User: The target is UPF0235 protein DCP37_16315 from Chloroflexota, possibly one domain of it, and the binder is a nanobody.

Target sequence: MAELQVRVTPRAKRNAIELDDDGRIRVRVTAVPERGKANAAVVALIAKTLGLSKRSIAVVRGHTSRDKLIAVDGMDRDEVLERLIG

Starting nanobody: EVQLVESGGGLVQPGGSLRLSCAASGFTLRKHPMSWVRQAPGKGLEWIGRIFISGRTDYNPSLKSLVTISRDNSKNTLYLQMNSLRAEDTATYYCARILGITGDGRIAFDIWGQGTTVTVSS

Predicted structure:
Amino acid sequence: MAELQVRVTPRAKRNAIELDDDGRIRVRVTAVPERGKANAAVVALIAKTLGLSKRSIAVVRGHTSRDKLIAVDGMDRDEVLERLIG
Amino acid sequence: EVQLVESGGGLVQPGGSLRLSCAASGFTLRKHPMSWVRQAPGKGLEWIGRIFISGRTDYNPSLKSLVTISRDNSKNTLYLQMNSLRAEDTATYYCARILGITGDGRIAFDIWGQGTTVTVSS
Repeated sequence: MAELQVRVTPRAKRNAIELDDDGRIRVRVTAVPERGKANAAVVALIAKTLGLSKRSIAVVRGHTSRDKLIAVDGMDRDEVLERLIG
Repeated sequence: EVQLVESGGGLVQPGGSLRLSCAASGFTLRKHPMSWVRQAPGKGLEWIGRIFISGRTDYNPSLKSLVTISRDNSKNTLYLQMNSLRAEDTATYYCARILGITGDGRIAFDIWGQGTTVTVSS
């Protein structure tokens, strides 16, 4: 199980997974931050990008924060990073 | 200020070898995947390869036997080693920082160097 620290930008113009200048992962979602919509969009985007089921992806910490810990089951951390950001 | 500066270009004879450098400033190189790209005169951009955050490398299949990408994290510098150079390797060589992977699998770049020119000629 891999864990990823991410910073989420809700209400973005497009969905994207990118690095900031400090090498931190930023996840941009068009979804609004309310009622868990941003969390669901983050899970969906990561799952799609990795080719995994949404069930393999969970927000483990930071459910109400833009700083989130995401768990990925079924793929090691290096492979996750290569597929998400290169 | 985030910057990439390539160096090490110049005139080299066919069959020769050359190592290009890419000095990064304003960010920590090893925290980002990085790429080399070249442009021959009058041609479009040709992707050479990339180095992942892990240090693993991935190359354009047509160039794989001729090039090696490496980095020295203590010097915050990326390298491109080129061997058995031919006239068709004459180009401007750029290093670029990978921003991320788009949803359709393409590599997005956010920072480019100014380039260094390699001329392969007798």

How does this design sit?

Advisor: With each chain numbered sequentially, not by an antibody scheme, H32 and P33 in the binder's CDR1 rest on target L19. In CDR2, F52 lies against target E82 and G86, while R56 forms a salt bridge with that glutamate. In CDR3, R97 pairs with target D21, L99 bonds backbone to backbone with target L19, and I101 covers target L84 through G86. All structures and outcomes here are computed rather than measured.

User: Binder H32 touches target L19 and D21, R56 pairs with target E82, and L99 meets target E18 and L19. How does H32Q+R56N+L99M compare with the start in predicted affinity?

Advisor: It is predicted to fall far short, so the start remains the incumbent, the best design so far. No reliable pose emerges. Losing the charge facing target E82 may contribute, but no edit is isolated.

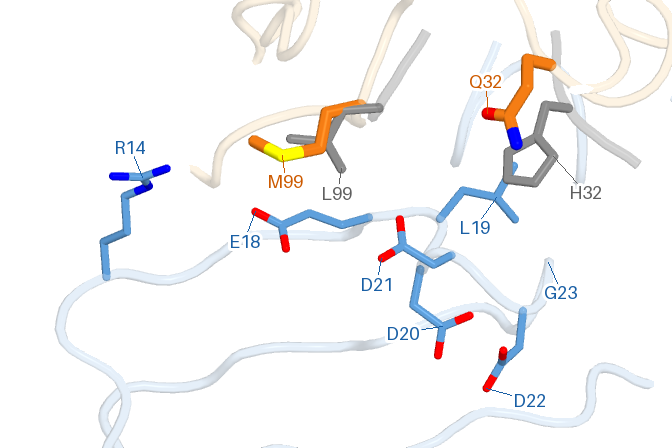
H32Q and L99M near target E18, L19 and D21, with old side chains gray, new ones orange and target residues blue. In every panel, a dashed line is a polar contact in that particular model; a bond that most other predictions lack is treated as absent in the text.

User: Binder S54 grazes target D78 and E82, and R97 pairs with target D21. True or false: S54Q+R97K would outperform the incumbent.

Advisor: False, the two are predicted roughly to tie, and the incumbent stays. Q54 packs against target D78 and binder G103 bonds to target K48, but K97 hardly reaches target D21, and binder H32 loses its hold on that aspartate. Gains and losses may cancel.

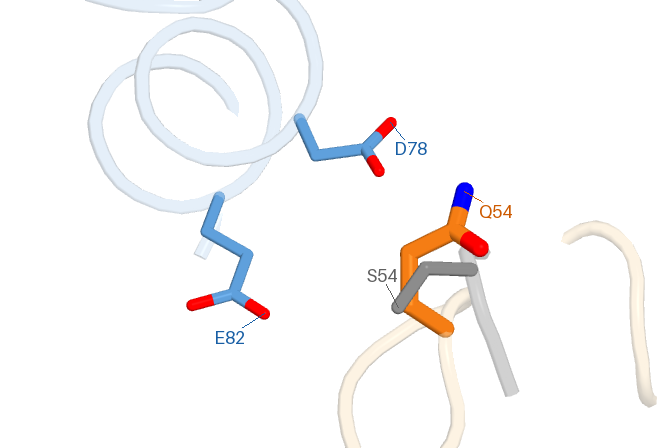
S54Q beside target D78 and E82.

User: Binder F52 rests on target E82 and G86, and R97 bridges to target D21. With F52L+R97G, does the binder become less sticky?

Advisor: Yes, it is predicted to be far less sticky, with no dependable placement. Removing an aromatic ring and a salt bridge together plausibly loosens both patches.

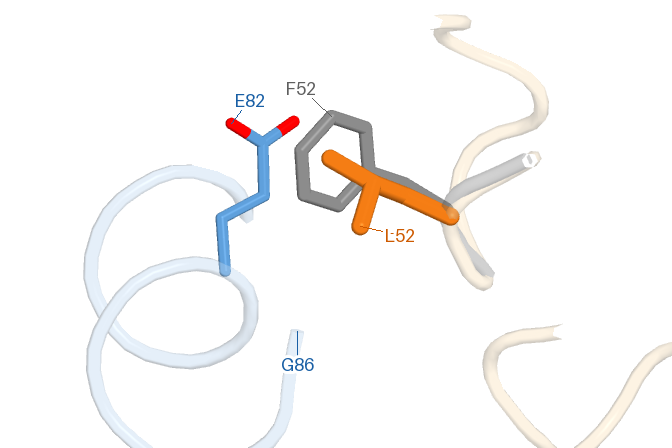
F52L near target E82 and G86, laid onto the incumbent's pose.

User: Binder K31 skims target L19, D22 and G23, while F52 meets target E82 and G86. Predict the effect of K31L+F52Y on complex formation.

Advisor: Complex formation is predicted to be favoured, and this variant becomes the incumbent. Both positions keep their contacts, and the backbone of binder G103 gains a hydrogen bond to target K48. That bond also appears in the tied variant, so the contacts do not clearly explain the gain.

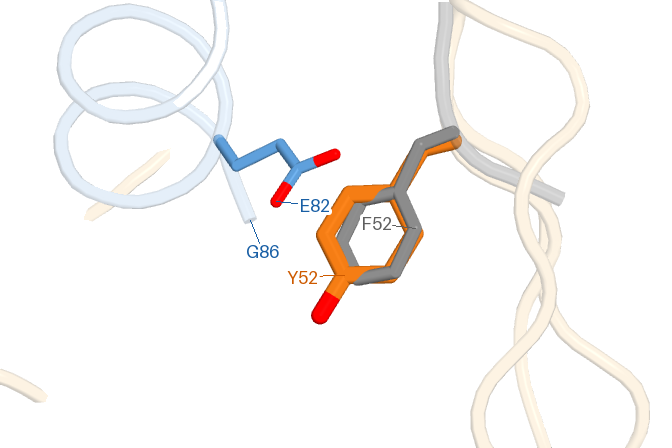
F52Y beside target E82 and G86.

User: I'm planning Y52F+I98R+T102I. Y52 lies on target E82 and G86, I98 brushes target I85 and G86, and T102 brushes target N15 and A16. What happens to binding?

Advisor: Predicted binding increases, and all three edits carry forward. F52 keeps the ring's contacts, R98 hydrogen-bonds to the backbone of target L84 and I85, and I102 packs against target R14 and A16. Binder I53 engages target I85 and G86, although other packing there is lost. The added hydrogen bonds may outweigh that loss.

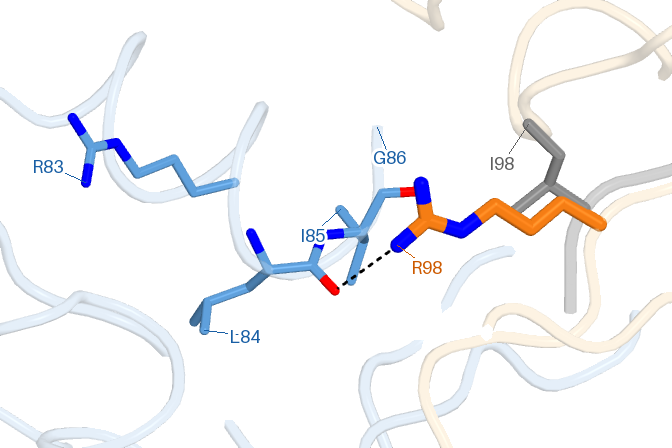
I98R beside target R83 through G86.

User: Binder F52 contacts target E82 and G86, R97 target D21, R98 target L84 and I85, and L99 target E18 and L19. Could F52Q+R97N+R98L+L99I boost binding?

Advisor: No, it is expected to reduce binding sharply, and the pose is uncertain. A ring, a salt bridge and arginine's hydrogen-bond donors disappear together, probably too much to absorb.

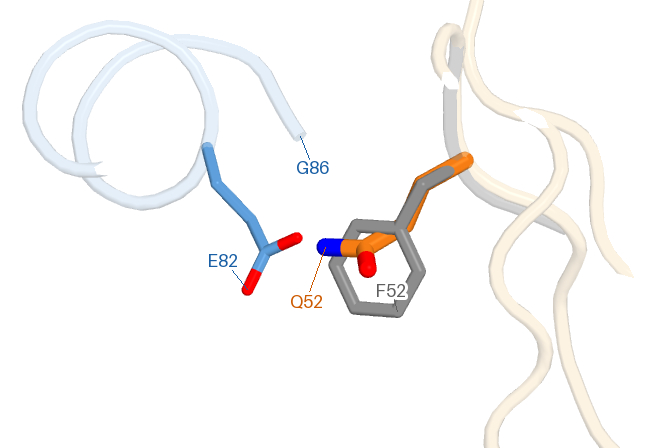
F52Q near target E82 and G86, superposed on the incumbent's pose.

User: Binder L31 skims target L19, D22 and G23, I53 holds target I85 and G86, and R97 pairs with target D21. How does L31E+I53V+R97K compare with the incumbent?

Advisor: Its predicted affinity falls far short, with no trustworthy pose. Glutamate may be repelled by the target's acidic loop at D21 and D22. R97K also occurs in the tied variant, so it cannot simply take the blame.

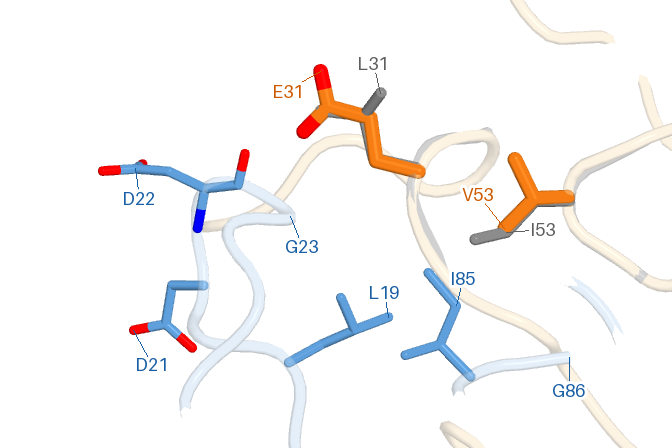
I53V and L31E with target D21, D22, I85 and G86, laid onto the incumbent's pose.

User: Binder L31 grazes the target loop around D22, I53 and R98 grip the target's C-terminal end, and G103 shares a backbone bond with target N15. True or false: L31K+I53L+R98I+G103V would outperform the incumbent.

Advisor: False, it is predicted to underperform by a wide margin. K31 stays peripheral, while L53 and I98 only brush target I85. V103 packs against target N15 and L45 without the backbone bond, and binder I101 loses its backbone bond to target I17. Disrupted backbone pairing is a plausible cause.

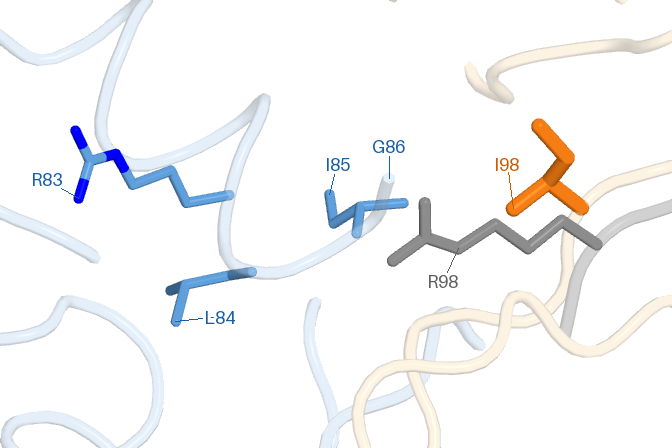
R98I beside target R83 through G86.

User: Binder L31 lightly touches target G23, F52 meets target E82 and G86, L99 target E18 and L19, and I102 target R14 and A16. Does L31G+F52L+L99K+I102V make the binder less sticky?

Advisor: Yes, far less sticky in the prediction. L52 and K99 retain their partners and G31 stays marginal, but V102 loosens and binder I53 loses its backbone bond to target G86. Smaller side chains may fit less snugly, though the contacts only partly explain so large a drop.

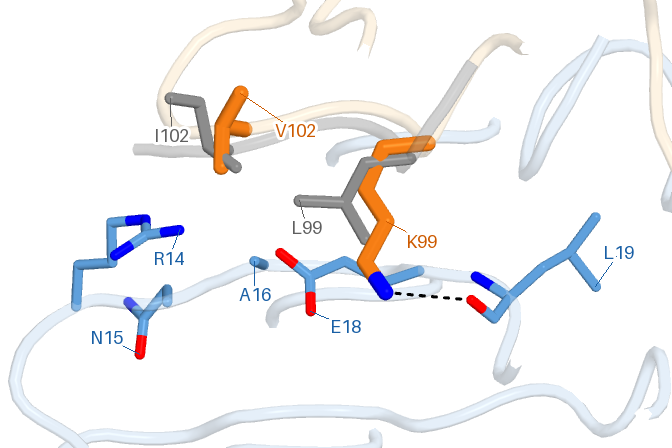
L99K and I102V near target R14, A16, E18 and L19.

User: Binder F52 and I53 together cover target E82, I85 and G86. Predict the effect of F52A+I53D on complex formation.

Advisor: It is predicted to be strongly disfavoured. Both new residues make only glancing contact, and position 53 loses its backbone bond. Binder R50 picks up bonds to target E82 and G86, apparently too little to replace the hydrophobic packing.

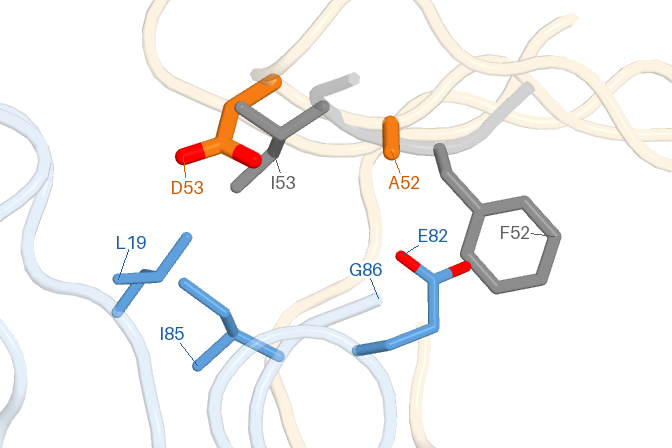
I53D and F52A near target E82, I85 and G86.

User: I'm considering F52W+R56Y+G103A. F52 and R56 both engage target E82, and G103 bonds to the backbone of target N15. What happens to binding?

Advisor: Predicted binding decreases greatly, and no clear arrangement emerges. Tyrosine cannot keep the salt bridge, and the larger residues at 52 and 103 may crowd their sites.

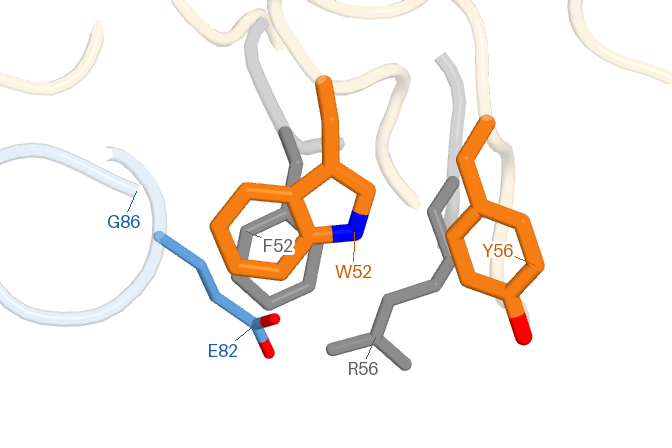
F52W and R56Y beside target E82 and G86.

User: Binder P33 rests on target G86, and R56 pairs with target E82. Could P33K+R56K strengthen binding?

Advisor: No, it is expected to weaken binding greatly, leaving the pose unresolved. Position 56 stays positive, so arginine's particular geometry, proline's rigid fit at 33, or both may matter.

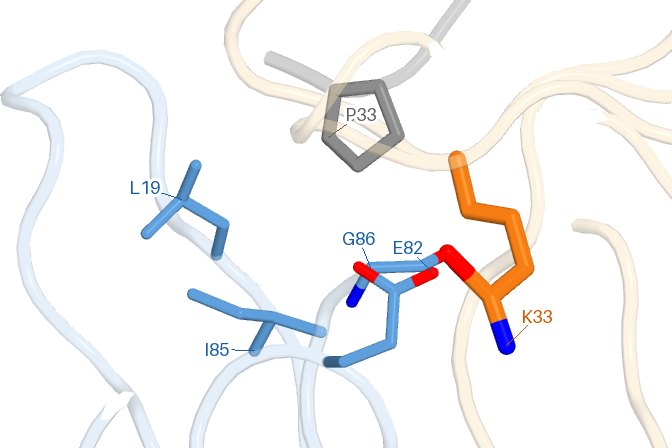
P33K near target L19, E82, I85 and G86.

User: Binder I102 lies against target R14 and A16, and G103 bonds to target N15. How does I102T+G103V compare with the incumbent?

Advisor: It falls far short in predicted affinity and has no reliable pose. The starting design accommodates T102, which points suspicion at valine: this part of the loop may need glycine's small size and backbone freedom.

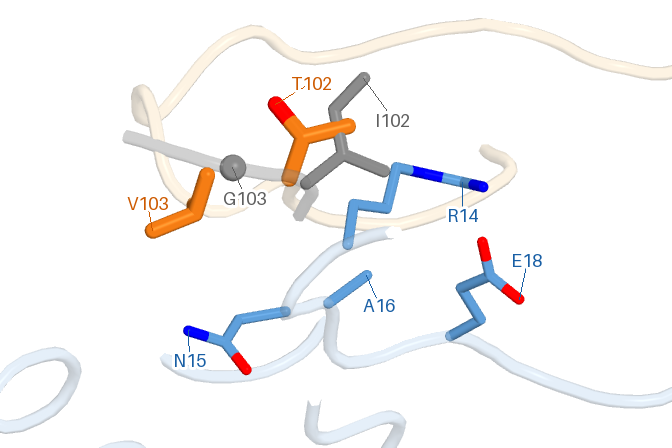
I102T and G103V near target R14, N15 and A16.

User: Binder R56 bridges to target E82, and G100 grazes target I17 and E18. True or false: R56Q+G100D would outperform the incumbent.

Advisor: False, it is predicted to do far worse, with its placement uncertain. The edits remove a positive charge near target E82 and add a negative one near target E18, both plausibly unfavourable on these acidic patches.

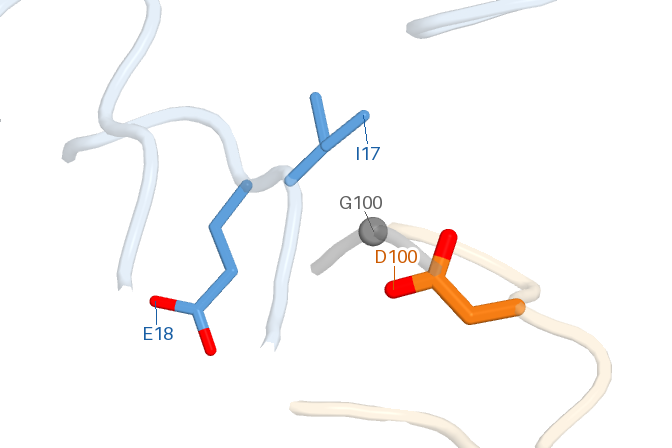
G100D near target I17 and E18, superposed on the incumbent's pose.

User: Binder L31 skims target D22, P33 touches target G86, R97 target D21, and I102 target R14 and A16. With L31Y+P33N+R97H+I102Y, is the binder less sticky?

Advisor: Yes, predicted stickiness drops steeply, and there is no dependable structure to inspect. Histidine, shorter and mostly neutral, probably cannot replace the salt bridge, though the other edits may contribute.

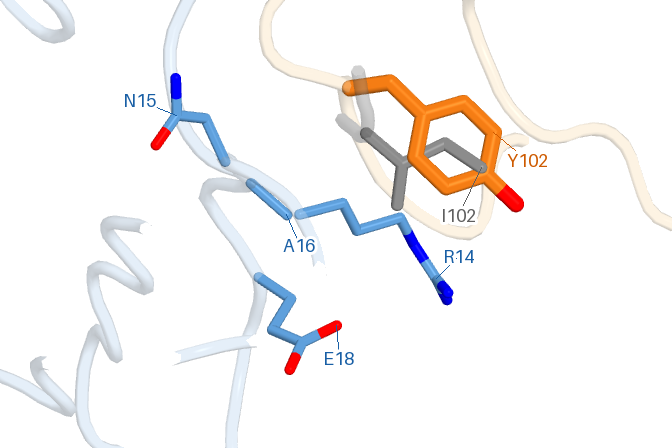
I102Y near target R14, N15 and A16.

User: Binder F52 sits on target E82 and G86, and I102 on target R14 and A16. Predict the effect of F52Y+I102T on complex formation.

Advisor: It is predicted to be favoured, making this the incumbent. Y52 keeps the ring's partners and T102 still meets target R14. Binder I101 gains packing against target T49, and binder G103 bonds to target K48, so CDR3 may sit better. Both edits reverse parts of Y52F+I98R+T102I, suggesting that I98R supplies that earlier gain.

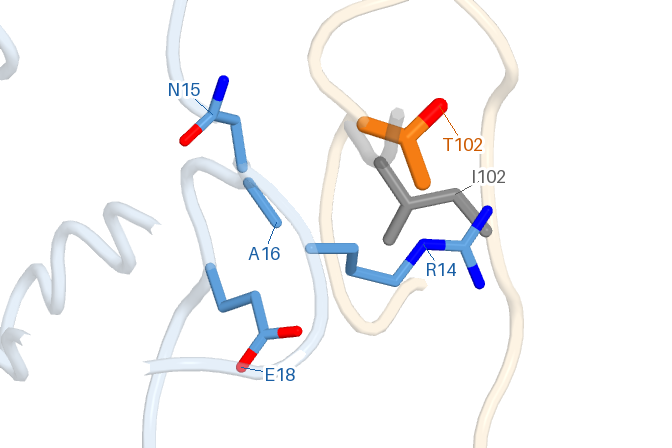
I102T near target R14, N15 and A16.

User: I'm planning R30S+T57P+R98I+I101R. R30 and T57 have no lasting target contact, R98 holds target L84 and I85, and I101 touches target T49 and bonds to the backbone of target I17. What happens to binding?

Advisor: Predicted binding increases, and the edits are kept. R101 preserves the bond to target I17, packs against target R83 and L84, and hydrogen-bonds to the backbone of that R83. I98 rests on target I85, S30 and P57 make no lasting contact, and binder I53 loses its hold. R101 may take over from R98 in securing the end of the target helix, though no edit is isolated.

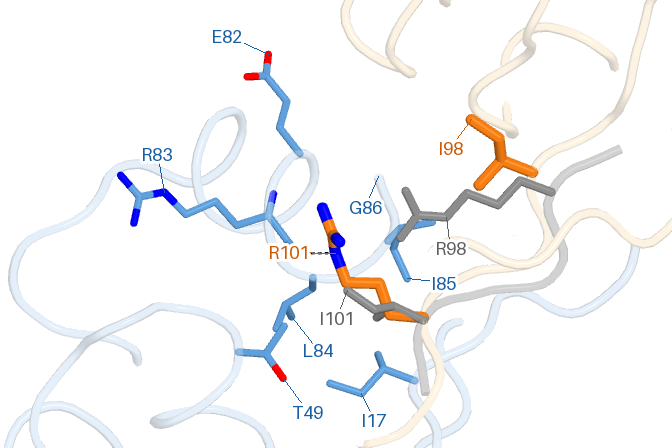
I101R and R98I near target I17, T49, R83, L84 and I85.

User: Which design is best overall?

Advisor: This latest incumbent, predicted to bind far better than the start. Its net edits are R30S+K31L+F52Y+T57P+I101R.

Final nanobody: EVQLVESGGGLVQPGGSLRLSCAASGFTLSLHPMSWVRQAPGKGLEWIGRIYISGRPDYNPSLKSLVTISRDNSKNTLYLQMNSLRAEDTATYYCARILGRTGDGRIAFDIWGQGTTVTVSS

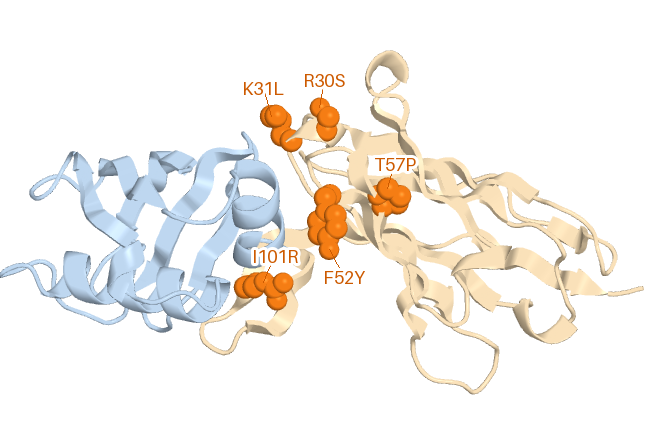
The final complex, with the target pale blue, the binder pale orange and side chains that differ from the start as orange spheres.

User: What does this target want from a binder?

Advisor: The predictions favour a CDR3 that pairs its backbone with the target's, through binder positions 99, 101 and 103 against target L19, I17 and N15. Every improving variant keeps binder L99, G100 and G103, along with R56 and R97 for salt bridges to target E82 and D21.

Around the target's C-terminal end, they favour binder P33, tyrosine or phenylalanine at 52, and isoleucine at 53. An arginine at 98 or 101 also appears useful, probably because a helix end exposes backbone carbonyls to hydrogen-bond donors. Binder H32 supports the other side, at target L19 and D21.

They disfavour variants that shrink the ring at 52, enlarge G103, neutralise either salt-bridging arginine, or put acidic residues at 31, 53 or 100. Because the edits come in groups, these preferences for individual positions remain inferences.